Learning what strengthens a minibinder, one design at a time

The target is the DUF922 domain-containing protein from Cruoricaptor ignavus.

Target sequence: MKRLKKILLPFLLLFSVVAFAQNWSDYWTADGGKIHWGHFSGKPDPKANFAAYIYTNVYYQYDVAYYDRNIVKVRMKTTPLVSKRSWVKPNQKTAELLRHEQGHFNICQIFADDFRRKAEAATFSRANYHNEIKKMYIEFQRYYNAMDKKYDNQTNHGLHKGWQKSWNDWFRQQGY

Starting binder sequence: MDKDRIFDLEARISENGEERAVSIPLAFADDADESEIRAAFKKQMELLRAEFPDADKMDFYLYYVDEDGNDVHVRL

Structure prediction before any mutation:
């Protein structure tokens, strides 16, 4: 009886922390990295020339895994997010369009994984590691925002089938 | 739509000699006013304090990029 309660209590605390980290009022998480039209819960922009828009972001958390007088190393978790402001025009919820929007979320997932790996591999200064990690995040965010823009430019928002296939092949090679 | 305002709310948490941090993106429509933004920050900070009730110290920082492209950070 007491052994079972002792085991469950630490597990329940970890589950609560994870649940809190995933309970963002403005965002969806996507199970298995797969988006569906239910994630596009926002109001469509009637002036937009395209049928859908996905807004993505990356949540992160870390704790100090090692420190001495000079350096810090961290253990990090990242979570790619879909904003609840993401939208799709009525009667335009096609499988082809969803596949294109999945590409944007794939880039977000790549960002989240790359940032986590690089942050965990790095050493940071004892005196300034919080700011150093934030700076790294901002640099990664800029890099992947540029990739996201390139994706839409090359695919013409999914209308260029040849470029869309090339990007889909590349995502698959990356494991997405 | 290209005017969406995105902020990173960071909590720096000390608890029983352990250091950690959480960074939560907060997004607002381009027409959201300052009072709505401040209320959302206050609510999120309250949620974080409730999640870590035994923290010895919790400091909040806000990071964003301004209209001129400058990185801004402030302590709340």
């Amino acid at each position: 009886m007491k052994r079972l309660k002792k085991i469950l209590l630490p597990f329940l605390l970890l589950f609560s922390v994870v649940a809190f980290a995933q309970n963002w009022s403005d965002y969806w998480t996507a199970d298995g990295g797969k988006i569906h039209w239910g994630h596009f819960s926002g109001k469509p922009d009637p002036k937009a020339n395209f049928a859908a828009y996905i807004y993505t972001n990356v949540y992160y958390q870390y704790d100090v895994a090692y420190y001495d007088r000079n350096i810090v190393k961290v253990r990090m978790k990242t979570t790619p997010l879909v904003s609840k402001r993401s939208w799709v025009k009525p009667n335009q919820k096609t499988a082809e369009l969803l596949r294109h929007e999945q590409g944007h979320f794939n880039i977000c997932q790549i960002f989240a994984d790359d940032f986590r790996r690089k942050a965990e591999a790095a050493t940071f200064s004892r005196a300034n590691y919080h700011n150093e990690i934030k700076k790294m995040y901002i640099e990664f965010q800029r890099y992947y925002n540029a990739m996201d823009k390139k994706y839409d430019n090359q695919t013409n928002h999914g209308l260029h089938k040849g470029w869309q296939k090339s990007w889909n092949d590349w995502f698959r090679q990356q494991g997405y | 739509m290209d005017k969406d305002r995105i902020f990173d709310l960071e909590a720096r948490i000390s608890e029983n000699g352990e250091e950690r941090a959480v960074s939560i993106p907060l997004a607002f429509a381009d027409d959201a006013d300052e009072s709505e933004i401040r209320a959302a920050f206050k609510k999120q900070m309250e949620l974080l304090r409730a999640e870590f009730p035994d923290a010895d110290k919790m400091d909040f920082y806000l990071y964003y990029v301004d209209e001129d492209g400058n990185d801004v950070h402030v302590r709340l």

Every structure and every binding outcome described here is computed from models; none has been measured.

The first design makes four changes to the starting binder: I6V and E10K on its first strand, E51K on its first helix and Y63F on its third strand. Seemingly, this variant's predicted affinity for the target, compared with that of the starting binder, is far lower, so the starting binder remains the running best. In that binder, E51 packs against the target's F20 and Y63 against the target's K134, while E10 sits at the edge of K134 and I6 near N57. The model finds no reliable placement for the variant, so there are no new contacts to read. One plausible contributor is E10K, which brings a positive charge towards the positively charged K134.

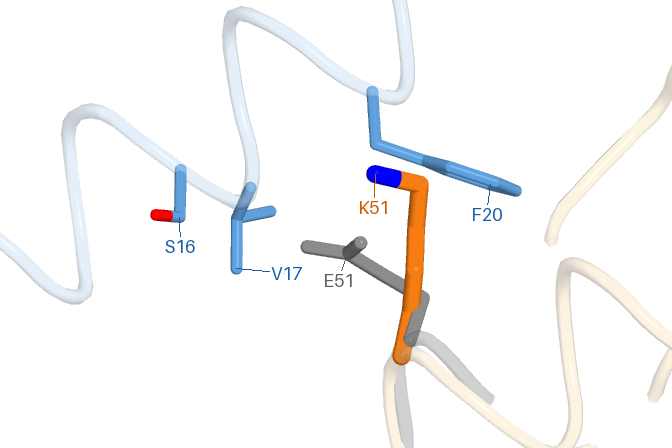
Close-up of E51K laid onto the earlier design's pose, with the old side chain in gray, the new one in orange and the target's S16, V17 and F20 in blue. Here and below, any dashes link polar atoms that lie close in one sampled model; the text goes by what most predictions agree on, which may be fewer bonds.

The next design changes R12S on the first strand and A21D, V22Y and P25I on the second. The sequence containing these changes is predicted to bind the target much more loosely, and the running best stands. Before the changes, R12 packs on the target's H130 and hydrogen-bonds to N131, A21 pairs backbone to backbone with Y62, V22 rests on Y59, and P25 nestles among Y27, N57, V58, Y59 and L81. The variant has no trustworthy pose. Serine is much shorter than arginine and uncharged, so R12S probably gives up the contacts with H130 and N131, but the other changes could matter as much.

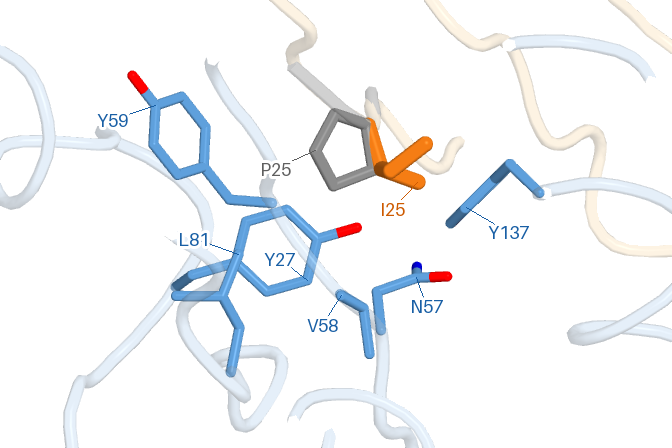
Close-up of P25I laid onto the earlier design's pose, with the target's Y27, N57, V58, Y59, L81 and Y137.

Now take D4E and E10Y on the first strand, F28H on the second and L47K on the first helix. Judged against the running best, this set confers greatly diminished predicted binding to the target, and it is dropped. D4 packs on the target's Y55 and forms a salt bridge with R85. F28 lies at the fringe of R85, E10 near K134, and L47 near F20. D4E keeps the negative charge, so charge loss there cannot be the explanation. L47K may contribute, since it points a charged group towards the aromatic F20. With no dependable pose, the blame can't be divided.

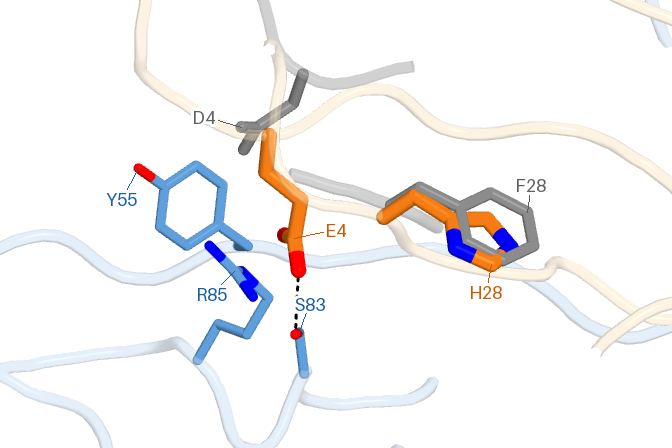
Close-up of D4E and F28H, with the target's Y55, S83 and R85.

The following design carries R12K, A21S and E46R. What this variant does to predicted binding, relative to the running best, is reduce it severely, so nothing is carried forward. R12 touches the target's H130 and N131, and A21 lies along Y62, while E46 on the helix has no steady contact with the target. These look like gentle swaps: lysine keeps arginine's positive charge, and serine is nearly as small as alanine. Yet the modelled complex never settles. Lysine's charged tip is smaller than arginine's and has fewer ways to hydrogen-bond, which may be part of the story.

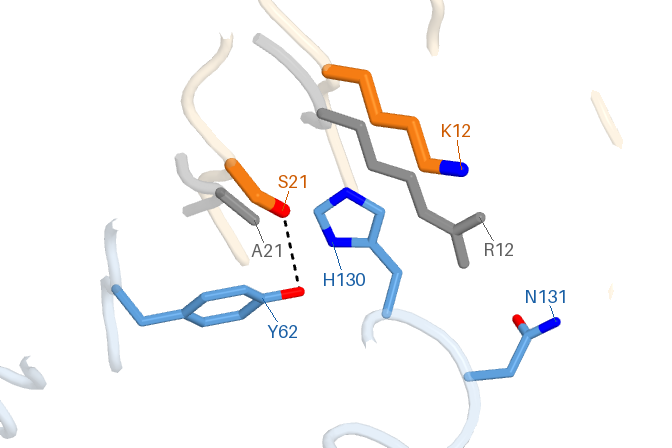
Close-up of A21S and R12K, with the target's Y62, H130 and N131.

The next set is R12K again, now with R20E on the second strand and L48R on the first helix. If you make these changes in this binder, predicted binding to the target goes down sharply, and the running best is kept. R20 packs on the target's D63, and L48 on its F20. R20E replaces a positive charge with a negative one beside the negatively charged D63, so repulsion is a reasonable suspicion. L48R also puts a charge where a greasy side chain met an aromatic ring. No usable pose emerges to separate the effects.

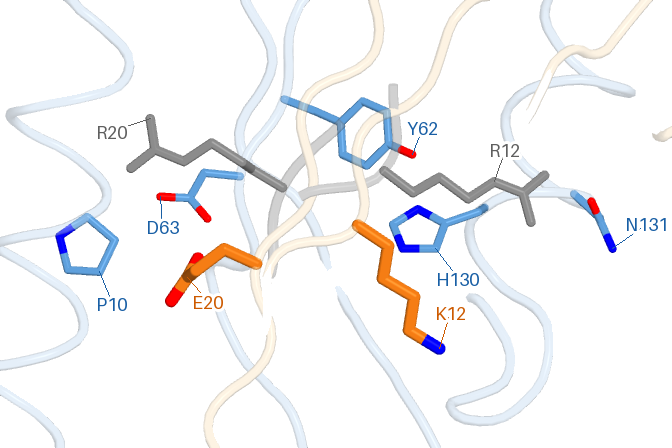
Close-up of R20E and R12K, with the target's P10, Y62, D63, H130 and N131.

Here the changes are D8I on the first strand, R20Q on the second and Y63K on the third. If I had to sum up this design's predicted binding in two words, they'd be much worse, and the running best is unchanged. D8 lies at the margin of the target's K134 and Y137, R20 packs on D63, and Y63 packs on K134. Y63K sets one positive charge near another, which is likely unhelpful. R20Q also removes the charge that complements D63. The model offers no firm placement, so these remain suggestions.

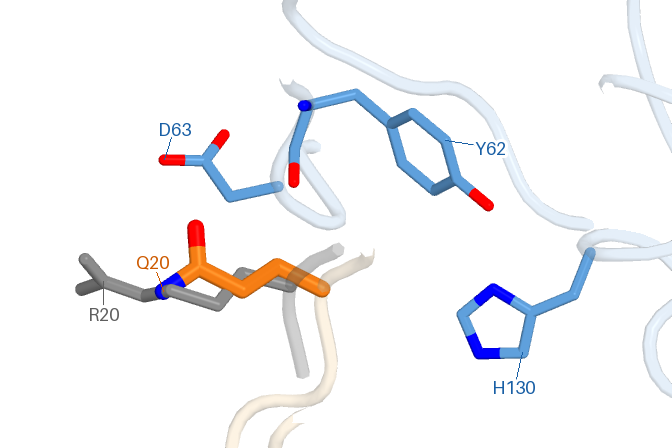
Close-up of R20Q laid onto the earlier design's pose, with the target's Y62, D63 and H130.

The next design combines E19D and P25F on the second strand with L48F and E51N on the first helix. Seemingly, its predicted affinity for the target, compared with that of the running best, is far lower, so it is set aside. E19 pairs backbone to backbone with the target's V64, and L48 and E51 both pack on F20. P25 occupies a crowded spot among Y27, N57, V58, Y59 and L81. Phenylalanine is much bulkier than proline and may not fit there. Again the pose is unreliable, and the helix changes could share the blame.

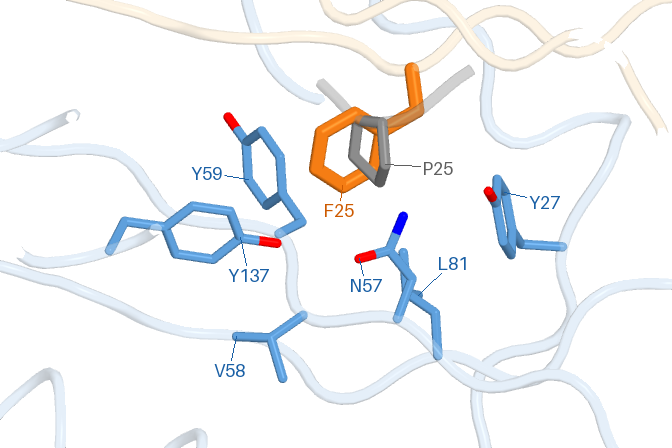
Close-up of P25F, with the target's Y27, N57, V58, Y59, L81 and Y137.

Next come E19H and A29P on the second strand, with Q44H and E51Q on the first helix. The sequence containing these changes is predicted to bind the target more tightly, and it becomes the running best. H19 keeps the backbone pairing and packing with the target's V64 that E19 had. Q51 still packs on F20, now without a charge, and H44 moves from the fringe of F20 to that of W24. The clearest gain is P29, which packs on R85 where A29 only grazed it, probably because proline offers more nonpolar surface. Y63 loses its packing on K134, so the improvement comes despite a cost. Which change matters most is unknown.

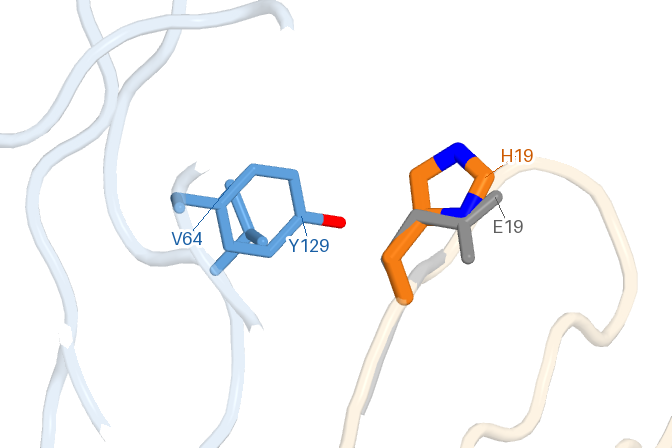
Close-up of E19H, with the target's V64 and Y129.

To that sequence, the next design adds I6K on the first strand and S23I and A27L on the second. Judged against the running best, this set confers improved predicted binding to the target, and all three changes are carried forward. I6 had no steady contact, whereas K6 packs on the target's N57 and hydrogen-bonds to it. I23 keeps the backbone pairing with Y60 and gives up S23's hydrogen bond to K134, but now packs on both Y60 and Y62. L27 packs on Y55 and R85, which A27 hardly reached. The pose shifts, and the unchanged D4 gains a hydrogen bond to Y55. Larger nonpolar side chains beside tyrosines are a likely part of the benefit.

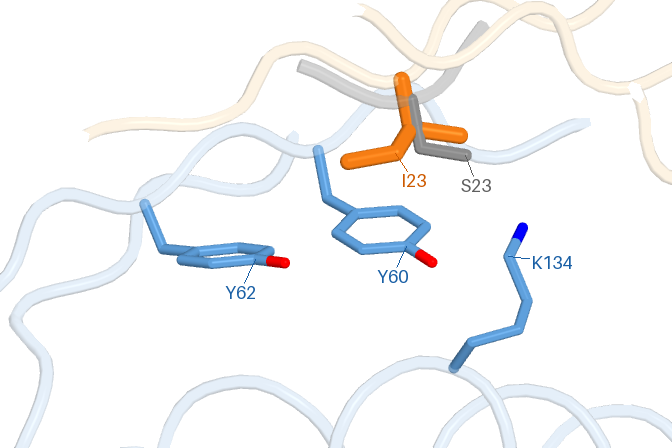
Close-up of S23I, with the target's Y60, Y62 and K134.

The next four changes are R12K, V22E, K43R and Q51D. What this variant does to predicted binding, relative to the running best, is reduce it badly, so it is not kept. This time there is a pose to inspect. K12 still packs on the target's H130 but loses the hydrogen bond to N131. E22 swaps V22's packing on Y59 for a hydrogen bond to it. D51 has no steady contact, where Q51 had packed on the target's A19 neighbour A21. The complex also shifts, costing D4 its packing and hydrogen bond with Y55, and K6 its packing on N57. The hydrogen bond made by E22 evidently doesn't offset these losses in the model.

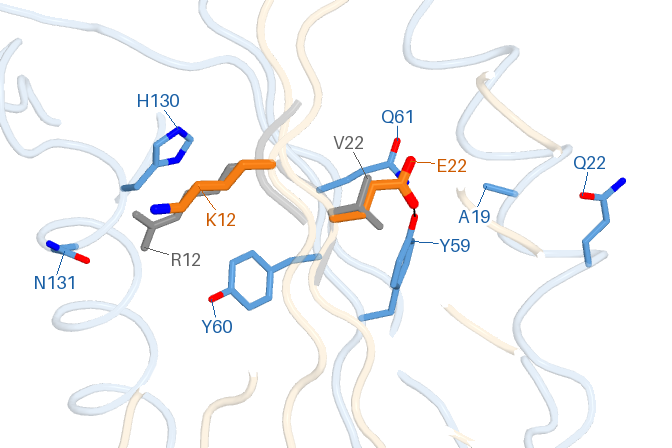
Close-up of V22E and R12K, with the target's A19, Q22, Y59, Y60, Q61, H130 and N131.

Now consider D4M on the first strand, E18L and L26F on the second, and Y63N on the third. If you make these changes in this binder, predicted binding to the target goes up, and the result is the new running best. D4 had a salt bridge with the target's R85 and a hydrogen bond to Y55; M4 gives up both and packs on the two residues instead. Its flexible, nonpolar side chain probably suits that surface. N63 keeps the packing on K134 but loses I138. L18 has no steady contact, and F26 only skims Y27 and N57. Elsewhere, L48 regains packing on F20 and D71 gains it on I138, while D8 loses a salt bridge with K134 and L27 its packing on R85.

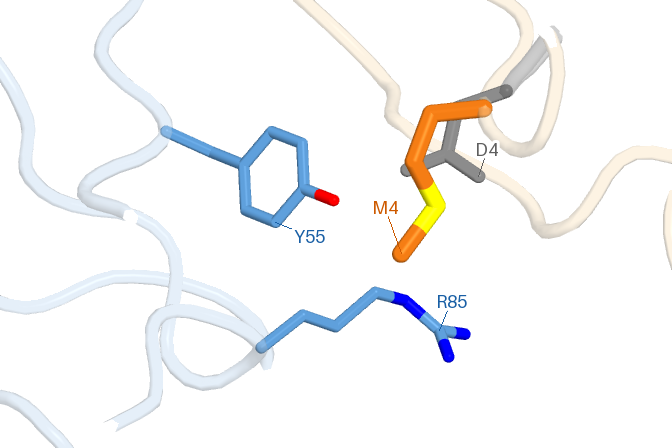
Close-up of D4M, with the target's Y55 and R85.

The next design tries M4A and K6L on the first strand, Q51R on the first helix and F52D in the loop after it. If I had to sum up its predicted binding in two words, they'd be far worse, and the running best holds. M4 packs on the target's Y55 and R85, K6 now hydrogen-bonds to the backbone of T56, and Q51 packs on F20. F52 has no steady contact. Alanine is too small to cover what methionine covers, and leucine cannot make K6's side-chain hydrogen bond. Either loss could hurt, but without a credible pose neither can be singled out.

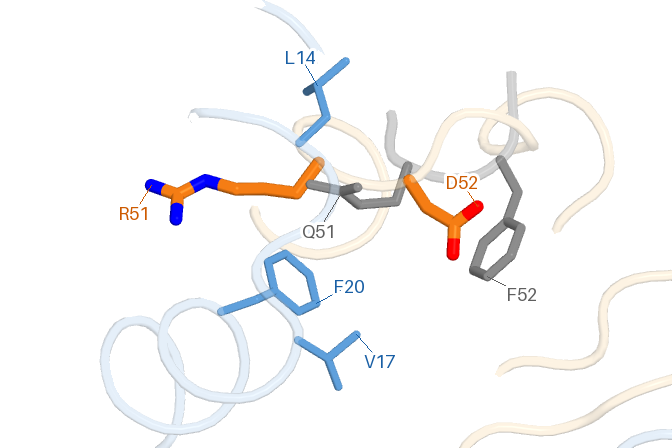
Close-up of Q51R and F52D, with the target's L14, V17 and F20.

Next are P25R on the second strand and L47V, L48E and Q51Y on the first helix. Seemingly, this variant's predicted affinity for the target, compared with that of the running best, is far lower, and it goes no further. P25 packs among the target's Y27, N57, V58, Y59 and L81, and its backbone hydrogen-bonds to Y27. L48 and Q51 pack on F20, with L47 at the edge. P25R would bring a long, charged side chain into a largely nonpolar and aromatic setting, a likely problem. L48E also sets a charge against F20. The pose is too uncertain to weigh them.

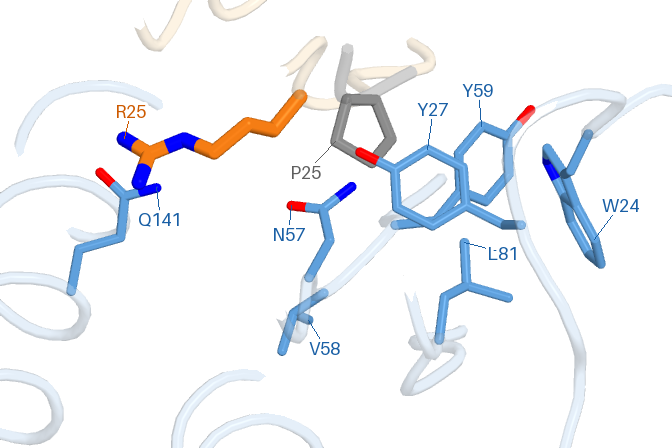
Close-up of P25R, with the target's W24, Y27, N57, V58, Y59, L81 and Q141.

The changes in the next design are D8Q on the first strand, and F52Y and D54K in the loop after the first helix. The sequence containing them is predicted to bind the target with about the same tightness, so the running best stays as it is. D8 only brushes the target's Y137, and Q8 does little more, touching the margins of Y60 and Y137. Positions 52 and 54 have no steady contact before or after. Little at the interface changes, which fits the result.

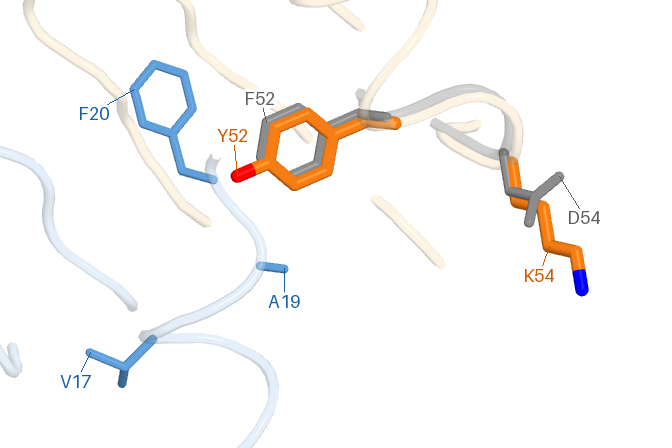
Close-up of F52Y and D54K, with the target's V17, A19 and F20.

The next set is R20F, L27A and P29Y on the second strand, with L47V on the first helix. Judged against the running best, it confers much poorer predicted binding to the target, and it is discarded. F20 of the binder packs on the target's Y60, whereas R20 had packed on D63. A27 loses the packing on Y55, Y29 loses that on R85, and V47 no longer reaches the target's F20. The binder also sits differently, so some losses may follow from the new pose. Still, trading R20 for an uncharged ring gives up a natural partner for the negative D63.

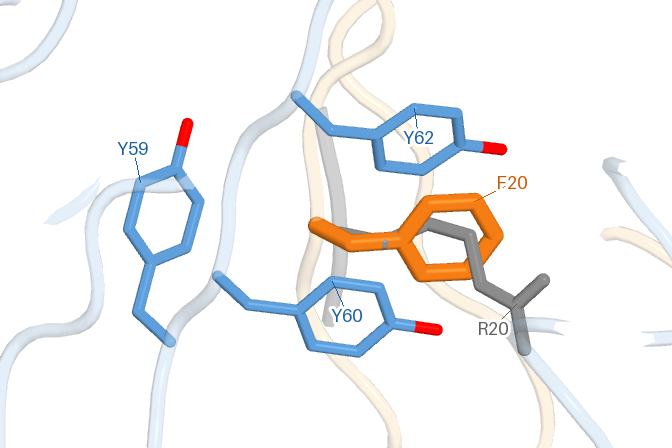
Close-up of R20F, with the old binder laid onto the new pose and the target's Y59, Y60 and Y62.

Four second-strand changes follow: H19L, R20W, A21Q and F26L. What this variant does to predicted binding, relative to the running best, is reduce it drastically, so the running best is retained. H19 and A21 pair through their backbones with the target's V64 and Y62, R20 packs on D63, and F26 grazes Y27 and N57. The backbone pairing doesn't depend directly on side-chain identity, but a poorly suited side chain can still disturb a strand. R20W also removes the charge facing D63. The model gives no solid pose from which to choose between these.

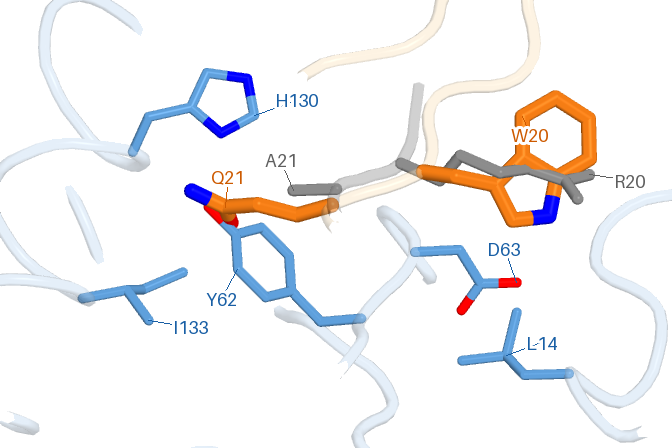
Close-up of A21Q and R20W laid onto the earlier design's pose, with the target's L14, Y62, D63, H130 and I133.

The next design has E10S on the first strand and L18I, R20H and I24A on the second. If you make these changes in this binder, predicted binding to the target goes down steeply, and they are not adopted. H20 packs on the target's Q61 instead of D63. A24 loses I24's packing on W24 and Y59, probably because alanine has so little surface to offer. S10 has no steady contact, and I18 just reaches Y62. The pose shifts as well, and L48, N63 and D71 lose their packing on F20, K134 and I138.

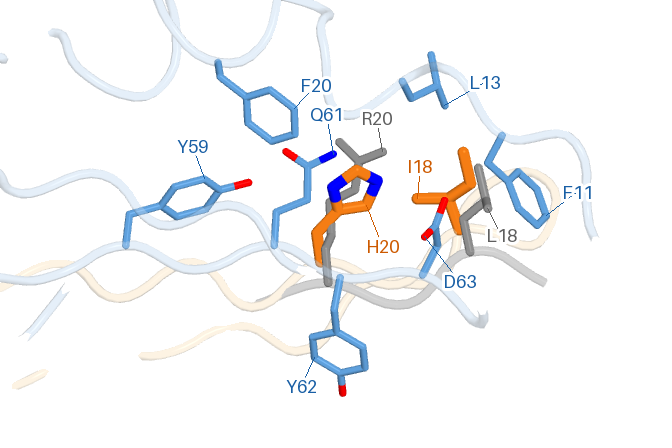
Close-up of R20H and L18I, with the old binder laid onto the new pose and the target's F11, L13, F20, Y59, Q61, Y62 and D63.

The best design overall is therefore the one reached with D4M, E18L, L26F and Y63N, built on the two earlier improved sets. It is predicted to bind far better than the starting binder, and its modelled interface is confident.

Final binder sequence: MDKMRKFDLEARISENGLHRAVIIPFLFPDDADESEIRAAFKKHMELLRAQFPDADKMDFYLNYVDEDGNDVHVRL

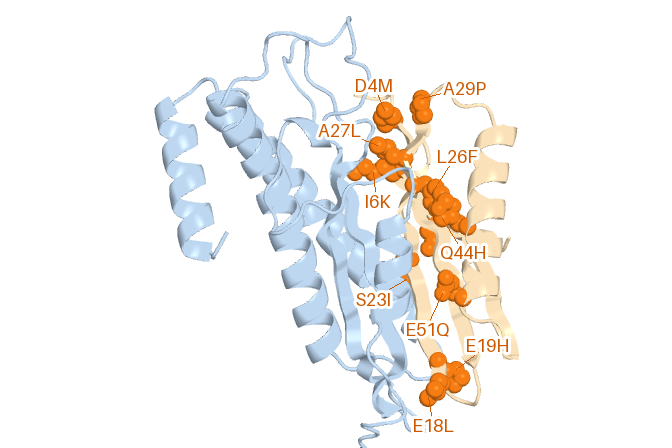
The whole final complex, with the target in pale blue, the binder in pale orange and the side chains that differ from the start shown as orange spheres.

What does this target want from a binder? The predictions favor a second strand that lies along the target's own strand, with positions 19, 21 and 23 pairing by backbone to V64, Y62 and Y60. Position 21 is best left as alanine: aspartate, serine and glutamine all appear in failing designs. Position 23 does well with isoleucine, which packs on Y60 and Y62. Histidine is accepted at 19, though the contacts don't show why it should beat glutamate.

Around this strand, keep V22 and I24 nonpolar for Y59 and W24, and keep P25 in its crowded pocket, where isoleucine, phenylalanine and arginine all came with large predicted losses. L27 and P29 offer nonpolar surface to Y55 and R85. R20 suits the negative D63, and no replacement tried there did well. R12 should stay arginine for H130 and N131, since even lysine appears only in failing designs.

On the first strand, methionine at 4 covers Y55 and R85, and lysine at 6 can hydrogen-bond near N57 and T56. On the helix, L48 and an uncharged Q51 suit F20; charged substitutes at either position accompany losses. N63 is tolerated beside K134, where a lysine is best avoided. Nearly all these changes were tested in groups, so treat each lesson as a lead to test alone, not as a settled rule.